# Side-chain replacements in an antibody Fv against a Spo0A C-terminal domain-containing protein

The target is a sporulation initiation factor Spo0A C-terminal domain-containing protein from Bacillota, possibly a single domain of it: MNKKSIYRKVAKEYGVSVQEVKQEMQAALEHTYKNTPNDGITGAWQNKVPKKGEIPTPDELLRYAQREFLWKENGKG

The starting antibody Fv is: VH: QVQLVQSGAEVQKPGASVKVSCKASGYLAVLYSMNWVRQATGQGLEWMGWMILFSGRTGYAQKFQGRVTLTRNTSISTAYMELTSLRSEDTAVYYCATRGIFSLPEDFRFDYWGQGTLVTVSS VL: DIQLTQSPSSLSASVGDSVTITCRASQGIGNDLAWYQQRPGKVPEVLIYAASNLQSGVPSRFSGSGSGTDFTLTISSLQPEDVATYYCQKDSLAAWTFGQGTRLEIK

Computed backbone of the complex, before any changes:
């Protein structure tokens, strides 16, 4: 399923627009990347997400998550 | 890989409040909703509410409306459940549990549970 | 509000038996149903999602079927480690509902 369908499903389930989903995700990403917890783990995961700027877009995050899931499935065997 | 670690057991008196924390490690919380479920001894699972971690939007089971508040910290790595006006029947183990909200197809679904927090309400 | 009713409330069976647990929804929920196993002293773990899909790492003796309002969890060739309470759950992004549970004991 493509990214447009993913955003539509989330938007429909929570009763908001796709634009609201993307805007809220972007705001959360900005907040998260500027407020990295001092736990020794979160910063490392943040650095693994490919991004053109300093903060990933929602599309960049979803692409990474989909790839991480596929890699985890292959590594499971 | 994703682990949810909850705060320790609590003992409270009737009429007090309790706030249970749930810290996620590993994955970015932006991909999840956080759910809270409780279980009294020898009883079934009872859903309390959810939060979309990237937005802070919440929804509550009708039974708990007015008594439960779900929040998160600024980095959204830790979620909190606060239950007020405690009664003896609120004695239960309280779980946090994530649900992947962007999983389409089914092979992307993640479902992780915290270890549980025993809350005892007694005089 | 959707209610889930499980049958039976408890059951006892022997190693090697097949057992069936049912879950009925008060209204149609398509295939938005999951099955959970909770072993004594453990947290709940998902067995089946989307009514019939086996979660990764779950033994193939567990299977799920159904859609709409009537759903079934089948455990074939029971093993001693299957002692647990089993819950059905309406699985949606915004709200969860659990059945009341079915306690399984092994003779």

Binder residues are labelled HC (heavy chain) or LC (light chain) and numbered sequentially along each chain, not by an antibody scheme. Unlabelled residues belong to the target.

The site is mostly helical, with a nonpolar surface that includes Ile6, Val10, Met25, Leu61 and Leu62. The three heavy-chain binding loops (CDRs) cover it, and CDR-H3 also reaches Phe69. CDR-H2, CDR-H3 and CDR-L3 gather around Tyr14, while HC Arg57 forms salt bridges with Glu20 and Glu24.

Every structure here is predicted, and every outcome comes from scoring a modelled interface rather than from measurement. Each candidate is compared with the working design, meaning the best so far.

## HC D107W

HC D107W, in CDR-H3, is predicted to destabilize the complex. The aspartate only grazes Phe69, and the tryptophan variant cannot be placed reliably on the target. The bulky ring may be hard to accommodate, but no contacts are available to confirm that. The starting design stays.

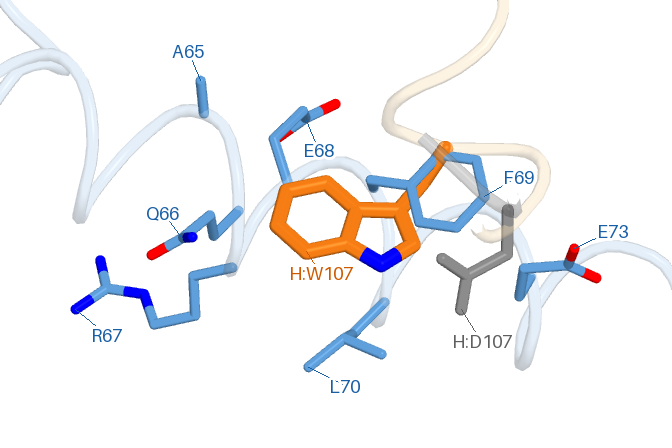
HC D107W is overlaid on the earlier pose near Ala65, Phe69 and Leu70, with the old side chain gray, the new one orange and target residues blue. Only one of the repeated predictions is pictured each time, with dashes for its possible hydrogen bonds; the text counts only contacts that most of the models share.

## HC I101P and LC L93I

Combining HC I101P with LC L93I gives a candidate expected to be a far weaker binder, and both are dropped. HC Ile101 in CDR-H3 rests against Tyr14, while LC Leu93 in CDR-L3 meets Glu13 and Tyr14 through packing and backbone hydrogen bonds. The variant has no dependable binding geometry. Proline restricts the backbone and isoleucine branches close to it, so either could distort a loop beside Tyr14.

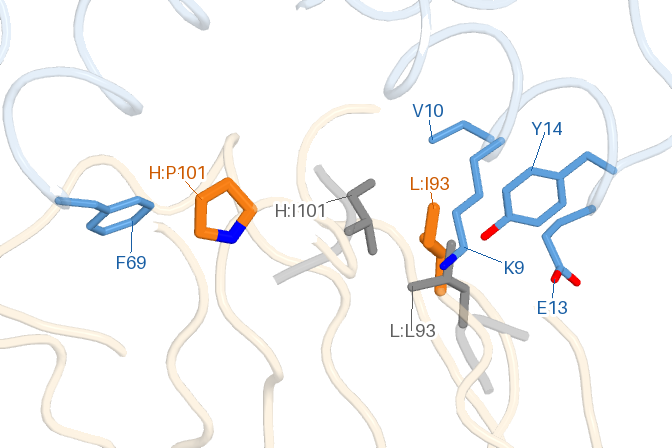
HC I101P and LC L93I are shown with Val10, Glu13 and Tyr14.

## HC I52L and LC S56V

Together, HC I52L and LC S56V are predicted to stabilize the complex, and both enter the working design. In CDR-H2, HC Leu52 lies against Tyr14 as the isoleucine did. LC position 56, in CDR-L2, makes no lasting target contact as either serine or valine. Elsewhere, LC Leu93 picks up Lys9. Leucine's shape may suit the tyrosine ring better, though the paired change prevents crediting either replacement alone.

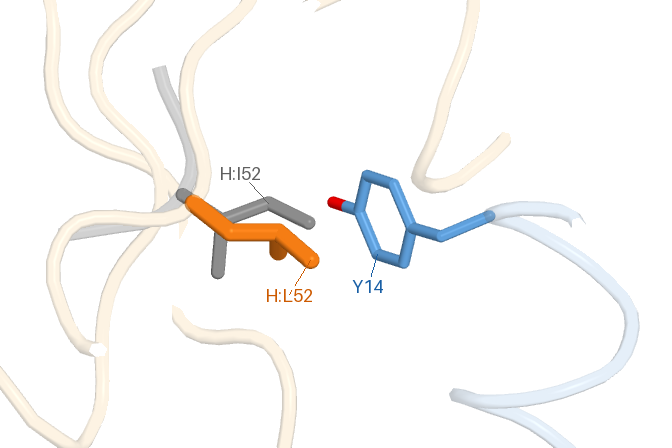
HC I52L is shown beside Tyr14.

## HC F54L

The CDR-H2 replacement HC F54L is far inferior by the score and is discarded. HC Phe54 lies across Val21, Glu24 and Met25, whereas the leucine variant yields no trustworthy arrangement of the complex. Leucine is also hydrophobic, so this stretch of helix probably favors the reach and flat face of the ring.

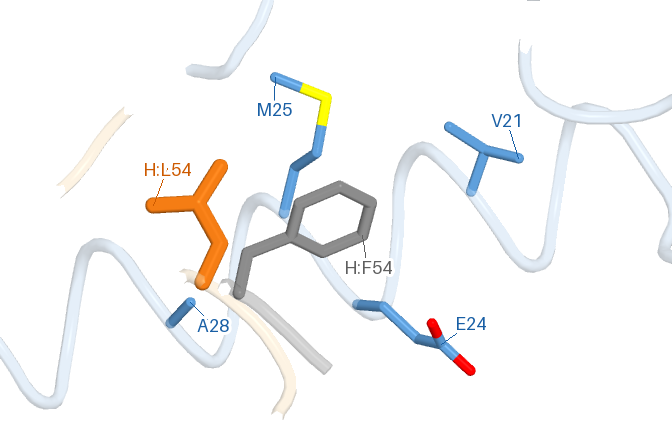
HC F54L is shown with Val21, Glu24, Met25 and Ala28.

## HC P105L

With HC P105L in CDR-H3, the Fv is expected to be a weaker binder, so proline stays. Leucine keeps the proline's contact with Met1 and adds Ile6, but the binder shifts. HC Phe102 gains Ala65 and HC Leu104 gains Lys9, while HC Phe102 leaves Val10 and Val21 and HC Ile101 leaves Tyr14. The rigid proline may help hold its neighbors in place.

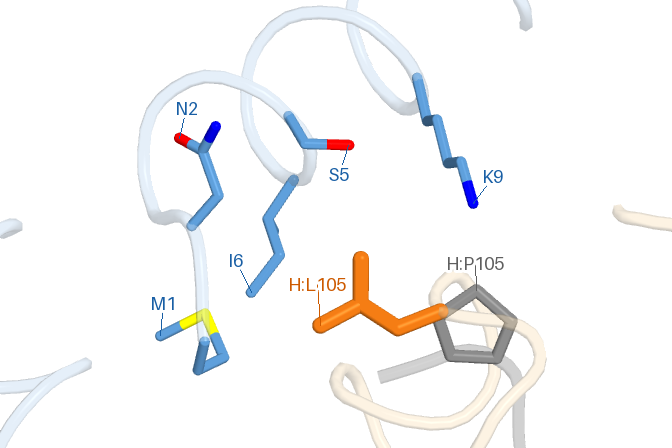
HC P105L is shown near Met1, Ile6 and Lys9.

## HC F110L and LC S92T

Pairing HC F110L with LC S92T leaves the score essentially unchanged, and neither is adopted. In CDR-H3, the leucine gives up the phenylalanine's contact with Phe69. In CDR-L3, threonine brushes Glu13 just as serine does. The contact between the two aromatic rings seems dispensable, unless the replacements offset each other.

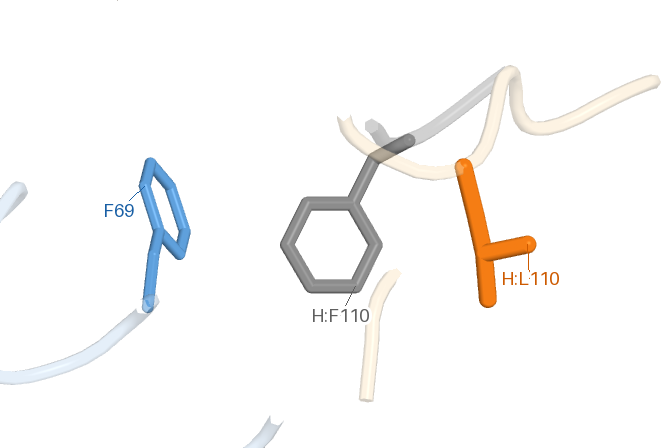
HC F110L is shown with Phe69.

## HC L31F

HC L31F, in CDR-H1, is predicted to destabilize the complex and is not kept. Leucine touches Leu61 and Ala65, while phenylalanine keeps Leu61 and trades Ala65 for Met25. HC Leu28 gains Leu61 and HC Phe102 gains Ala65, but CDR-H3 loses contacts with Val10, Tyr14 and Val21. The larger side chain may disturb the packing of the neighboring loop.

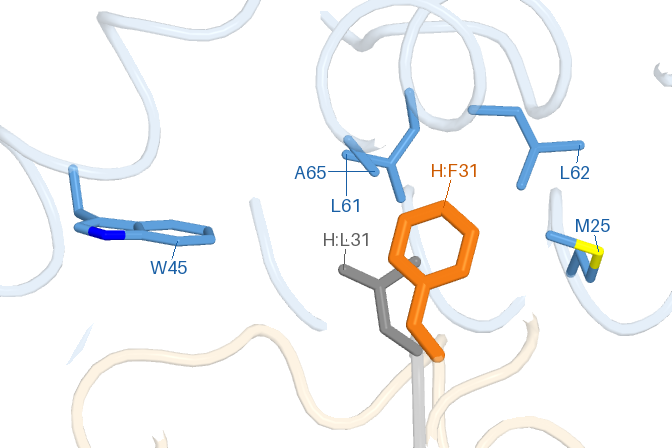
HC L31F is shown among Met25, Leu61 and Ala65.

## HC D107W in the current working design

Made in the updated background, HC D107W is again inferior by the score, and aspartate remains. Here the aspartate has no persistent target contact, and tryptophan merely skims Phe69 while HC Phe102 loses Val21. A large nonpolar ring probably offers little when it finds so little surface to cover.

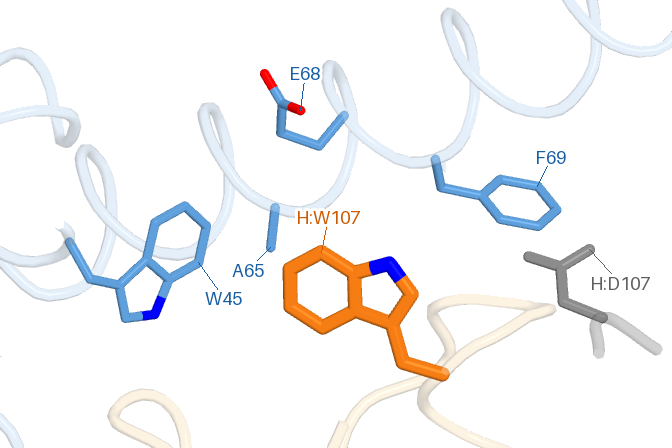
HC D107W is shown near Trp45, Glu68 and Phe69, with the old binder overlaid on the new pose.

## HC S55R

A weaker binder is expected from HC S55R in CDR-H2, so serine is retained. Serine sits against Glu24, and arginine adds packing and a hydrogen bond with Gln23, plus a backbone hydrogen bond with Glu24. However, the binder moves. Despite some gains elsewhere, HC Phe54 exchanges Val21 and Met25 for Ala28, and HC Leu31 loses Leu61. The new polar bonds apparently do not repay the lost hydrophobic packing.

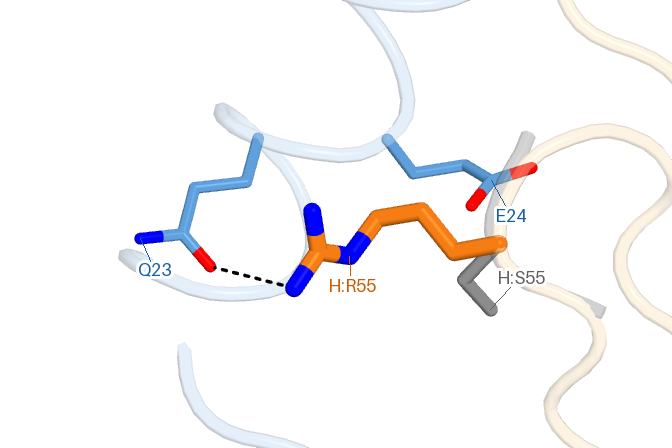
HC S55R is shown with Gln23 and Glu24, with the old binder overlaid on the new pose.

## HC F54L and HC F102L

The pair HC F54L and HC F102L is predicted to destabilize the complex severely and is set aside. Both phenylalanines touch Val21 and Met25, and HC Phe102 in CDR-H3 also reaches Ile6, Val10 and Leu62. With two leucines, the binder's placement becomes uncertain. Because HC F54L alone already causes a large loss, this says little about HC F102L.

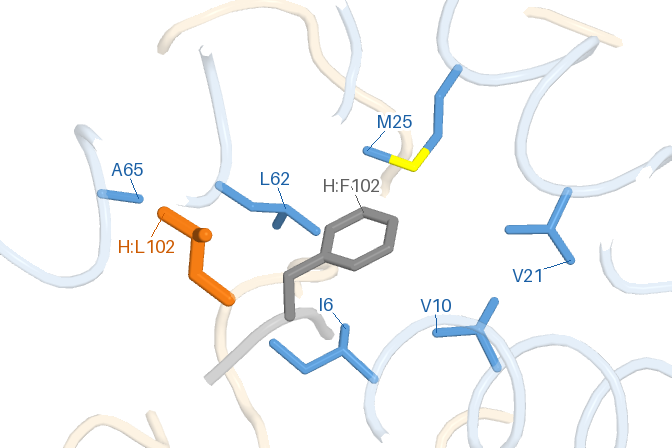
HC F102L is shown among Ile6, Val10, Val21, Met25 and Leu62.

## HC L52Y

The candidate carrying HC L52Y is inferior by the score, and leucine stays. Tyrosine still meets Tyr14, and new hydrogen bonds link HC Ser55 to Tyr14 and LC Ala94 to Glu13. Meanwhile, HC Arg57 trades its packing against Val16 and Glu24 for Tyr14, which HC Ile101 no longer touches. The larger ring may crowd this cluster into a less favorable arrangement.

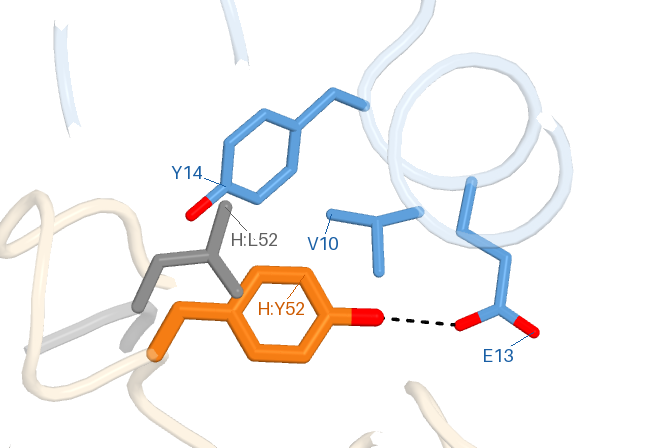
HC L52Y is shown with Val10, Glu13 and Tyr14.

## HC F102H

HC F102H is predicted to leave the stability of the complex about the same and is not carried forward. Histidine touches only Ala65, giving up Ile6, Val10, Val21, Met25 and Leu62, and some packing around Tyr14 and Glu24 also disappears. There may be compensation as HC Phe54 reaches Val10 and LC Leu93 gains a backbone hydrogen bond with Glu13. Still, the contacts do not fully explain this tolerance.

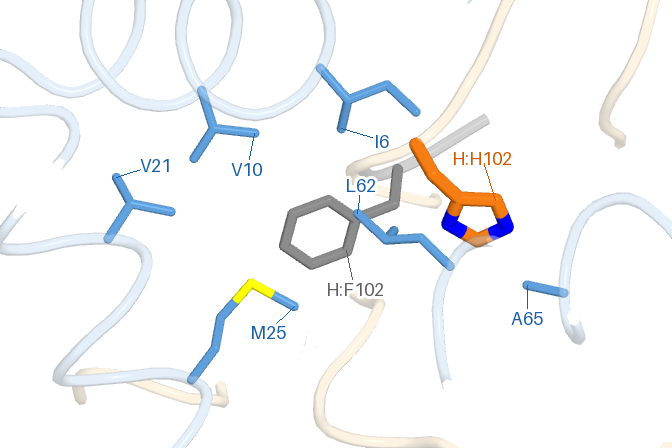
HC F102H is shown among Val10, Val21, Met25, Leu62 and Ala65.

## HC F108N

With HC F108N in CDR-H3, the candidate is expected to be a stronger binder and becomes the working design. HC Phe108, which met Ala65 and Phe69 at the start, lies against Glu73 by this stage, and asparagine only grazes that residue. HC Ser103 gains a backbone hydrogen bond with Lys9, while HC Arg57 loses packing against Glu24. A small polar amide plausibly suits this charged edge better than a hydrophobic ring.

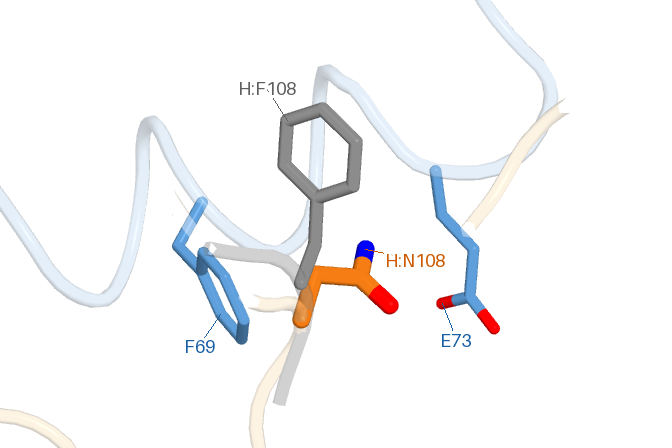
HC F108N is shown near Phe69 and Glu73.

## HC L28I

HC L28I, in CDR-H1, is superior by the score and joins the working design. Leucine now touches only Trp45, whereas isoleucine also meets Leu61, Tyr64 and Phe69. Elsewhere, HC Asp107 gains Leu70. The two side chains are the same size, so the benefit likely comes from how their branching fits this largely aromatic patch.

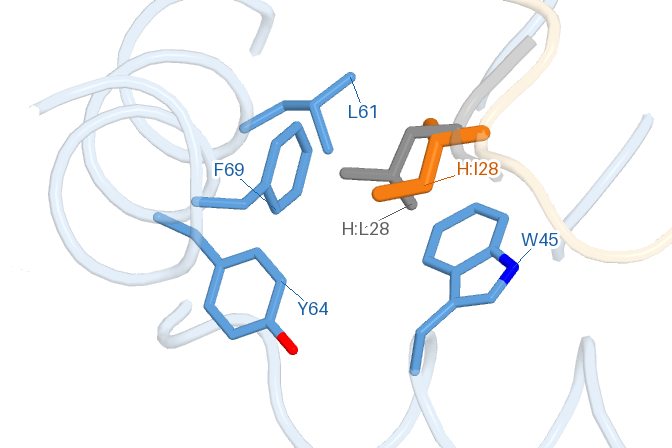
HC L28I is shown with Trp45, Leu61, Tyr64 and Phe69.

## HC I101R

A much weaker binder is predicted for HC I101R, and isoleucine is kept. HC Ile101 presses against Tyr14, but the arginine variant has no reliably modelled position on the target. A long, charged side chain is probably hard to accommodate in this nonpolar contact.

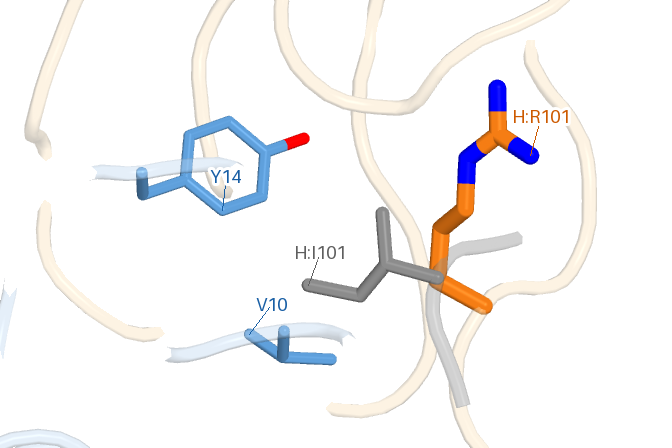
HC I101R is shown beside Val10 and Tyr14.

## HC L52N

HC L52N is predicted to destabilize the complex greatly and is rejected. Asparagine loses the leucine's contact with Tyr14, and the binder repositions. HC Ile28 leaves Leu61 and HC Phe54 leaves Val21 and Met25, while new contacts form with Val10, Ala28 and Ala65. Since asparagine is close to leucine in size, polarity is the likely problem.

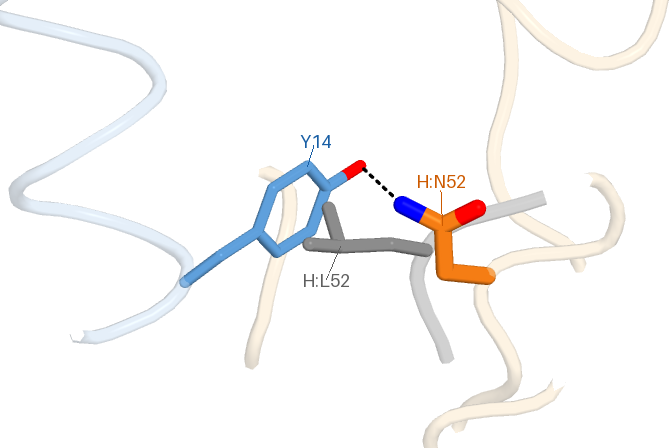
HC L52N is shown beside Tyr14.

## HC L31I

By the score, HC L31I is inferior, so leucine remains. Both side chains touch Leu61, and the only contact lost is between HC Asp107 and Leu70. Branching nearer the backbone may subtly alter the fit, but the contacts offer little explanation.

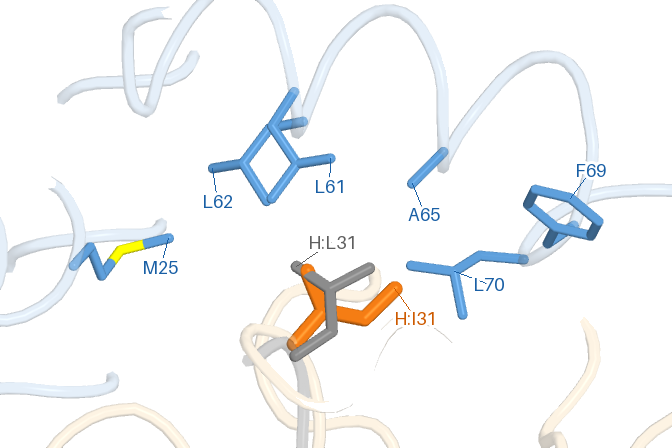
HC L31I is shown with Leu61, Ala65, Phe69 and Leu70.

## The resulting design

The best design overall carries HC L28I, HC I52L, HC F108N and LC S56V, and is expected to be a far stronger binder than the starting Fv.

Its sequence is: VH: QVQLVQSGAEVQKPGASVKVSCKASGYIAVLYSMNWVRQATGQGLEWMGWMLLFSGRTGYAQKFQGRVTLTRNTSISTAYMELTSLRSEDTAVYYCATRGIFSLPEDNRFDYWGQGTLVTVSS VL: DIQLTQSPSSLSASVGDSVTITCRASQGIGNDLAWYQQRPGKVPEVLIYAASNLQVGVPSRFSGSGSGTDFTLTISSLQPEDVATYYCQKDSLAAWTFGQGTRLEIK

Its interface is modelled with confidence. In this structure, HC Asn108 hydrogen-bonds to the backbone of Phe69, forms a backbone-to-backbone hydrogen bond with Leu70, and rests against Leu70 and Lys72.

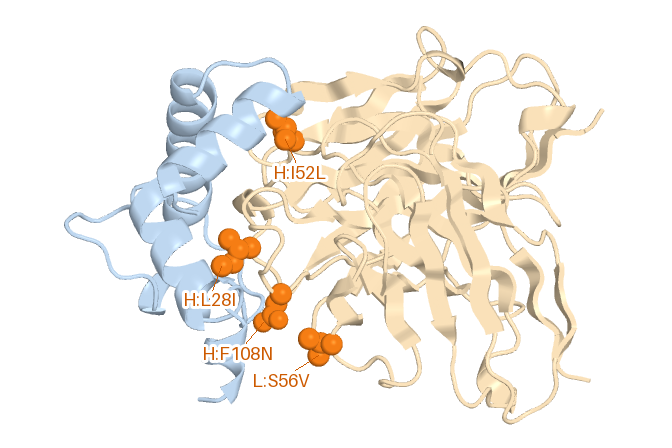
The whole final complex is shown with the target pale blue, the binder pale orange and the side chains that differ from the start as orange spheres.

## What this target wants from a binder

The predictions favor closely fitted nonpolar side chains in three areas. Around Tyr14, they favor the medium-sized aliphatic HC Leu52 and HC Ile101, alongside HC Trp50 and LC Leu93. Over Val21 and Met25, they favor the aromatic ring of HC Phe54; HC Phe102 also packs broadly there, although histidine scores similarly. Near Leu61, branching matters, with isoleucine preferred at HC 28 and leucine at HC 31.

At the margins, the predictions favor asparagine at HC 108 and keeping HC Ser55, HC Pro105 and HC Asp107. HC Arg57 supplies salt bridges to Glu20 and Glu24, though no replacement tests their value.

The predictions argue against asparagine at HC 52, arginine at HC 101, leucine at HC 54, and the bulkier residues tried at HC 31, 52, 55, 105 and 107. Several of those larger side chains make new contacts yet score worse as existing packing is lost, so a replacement is best judged by its effect on the whole interface.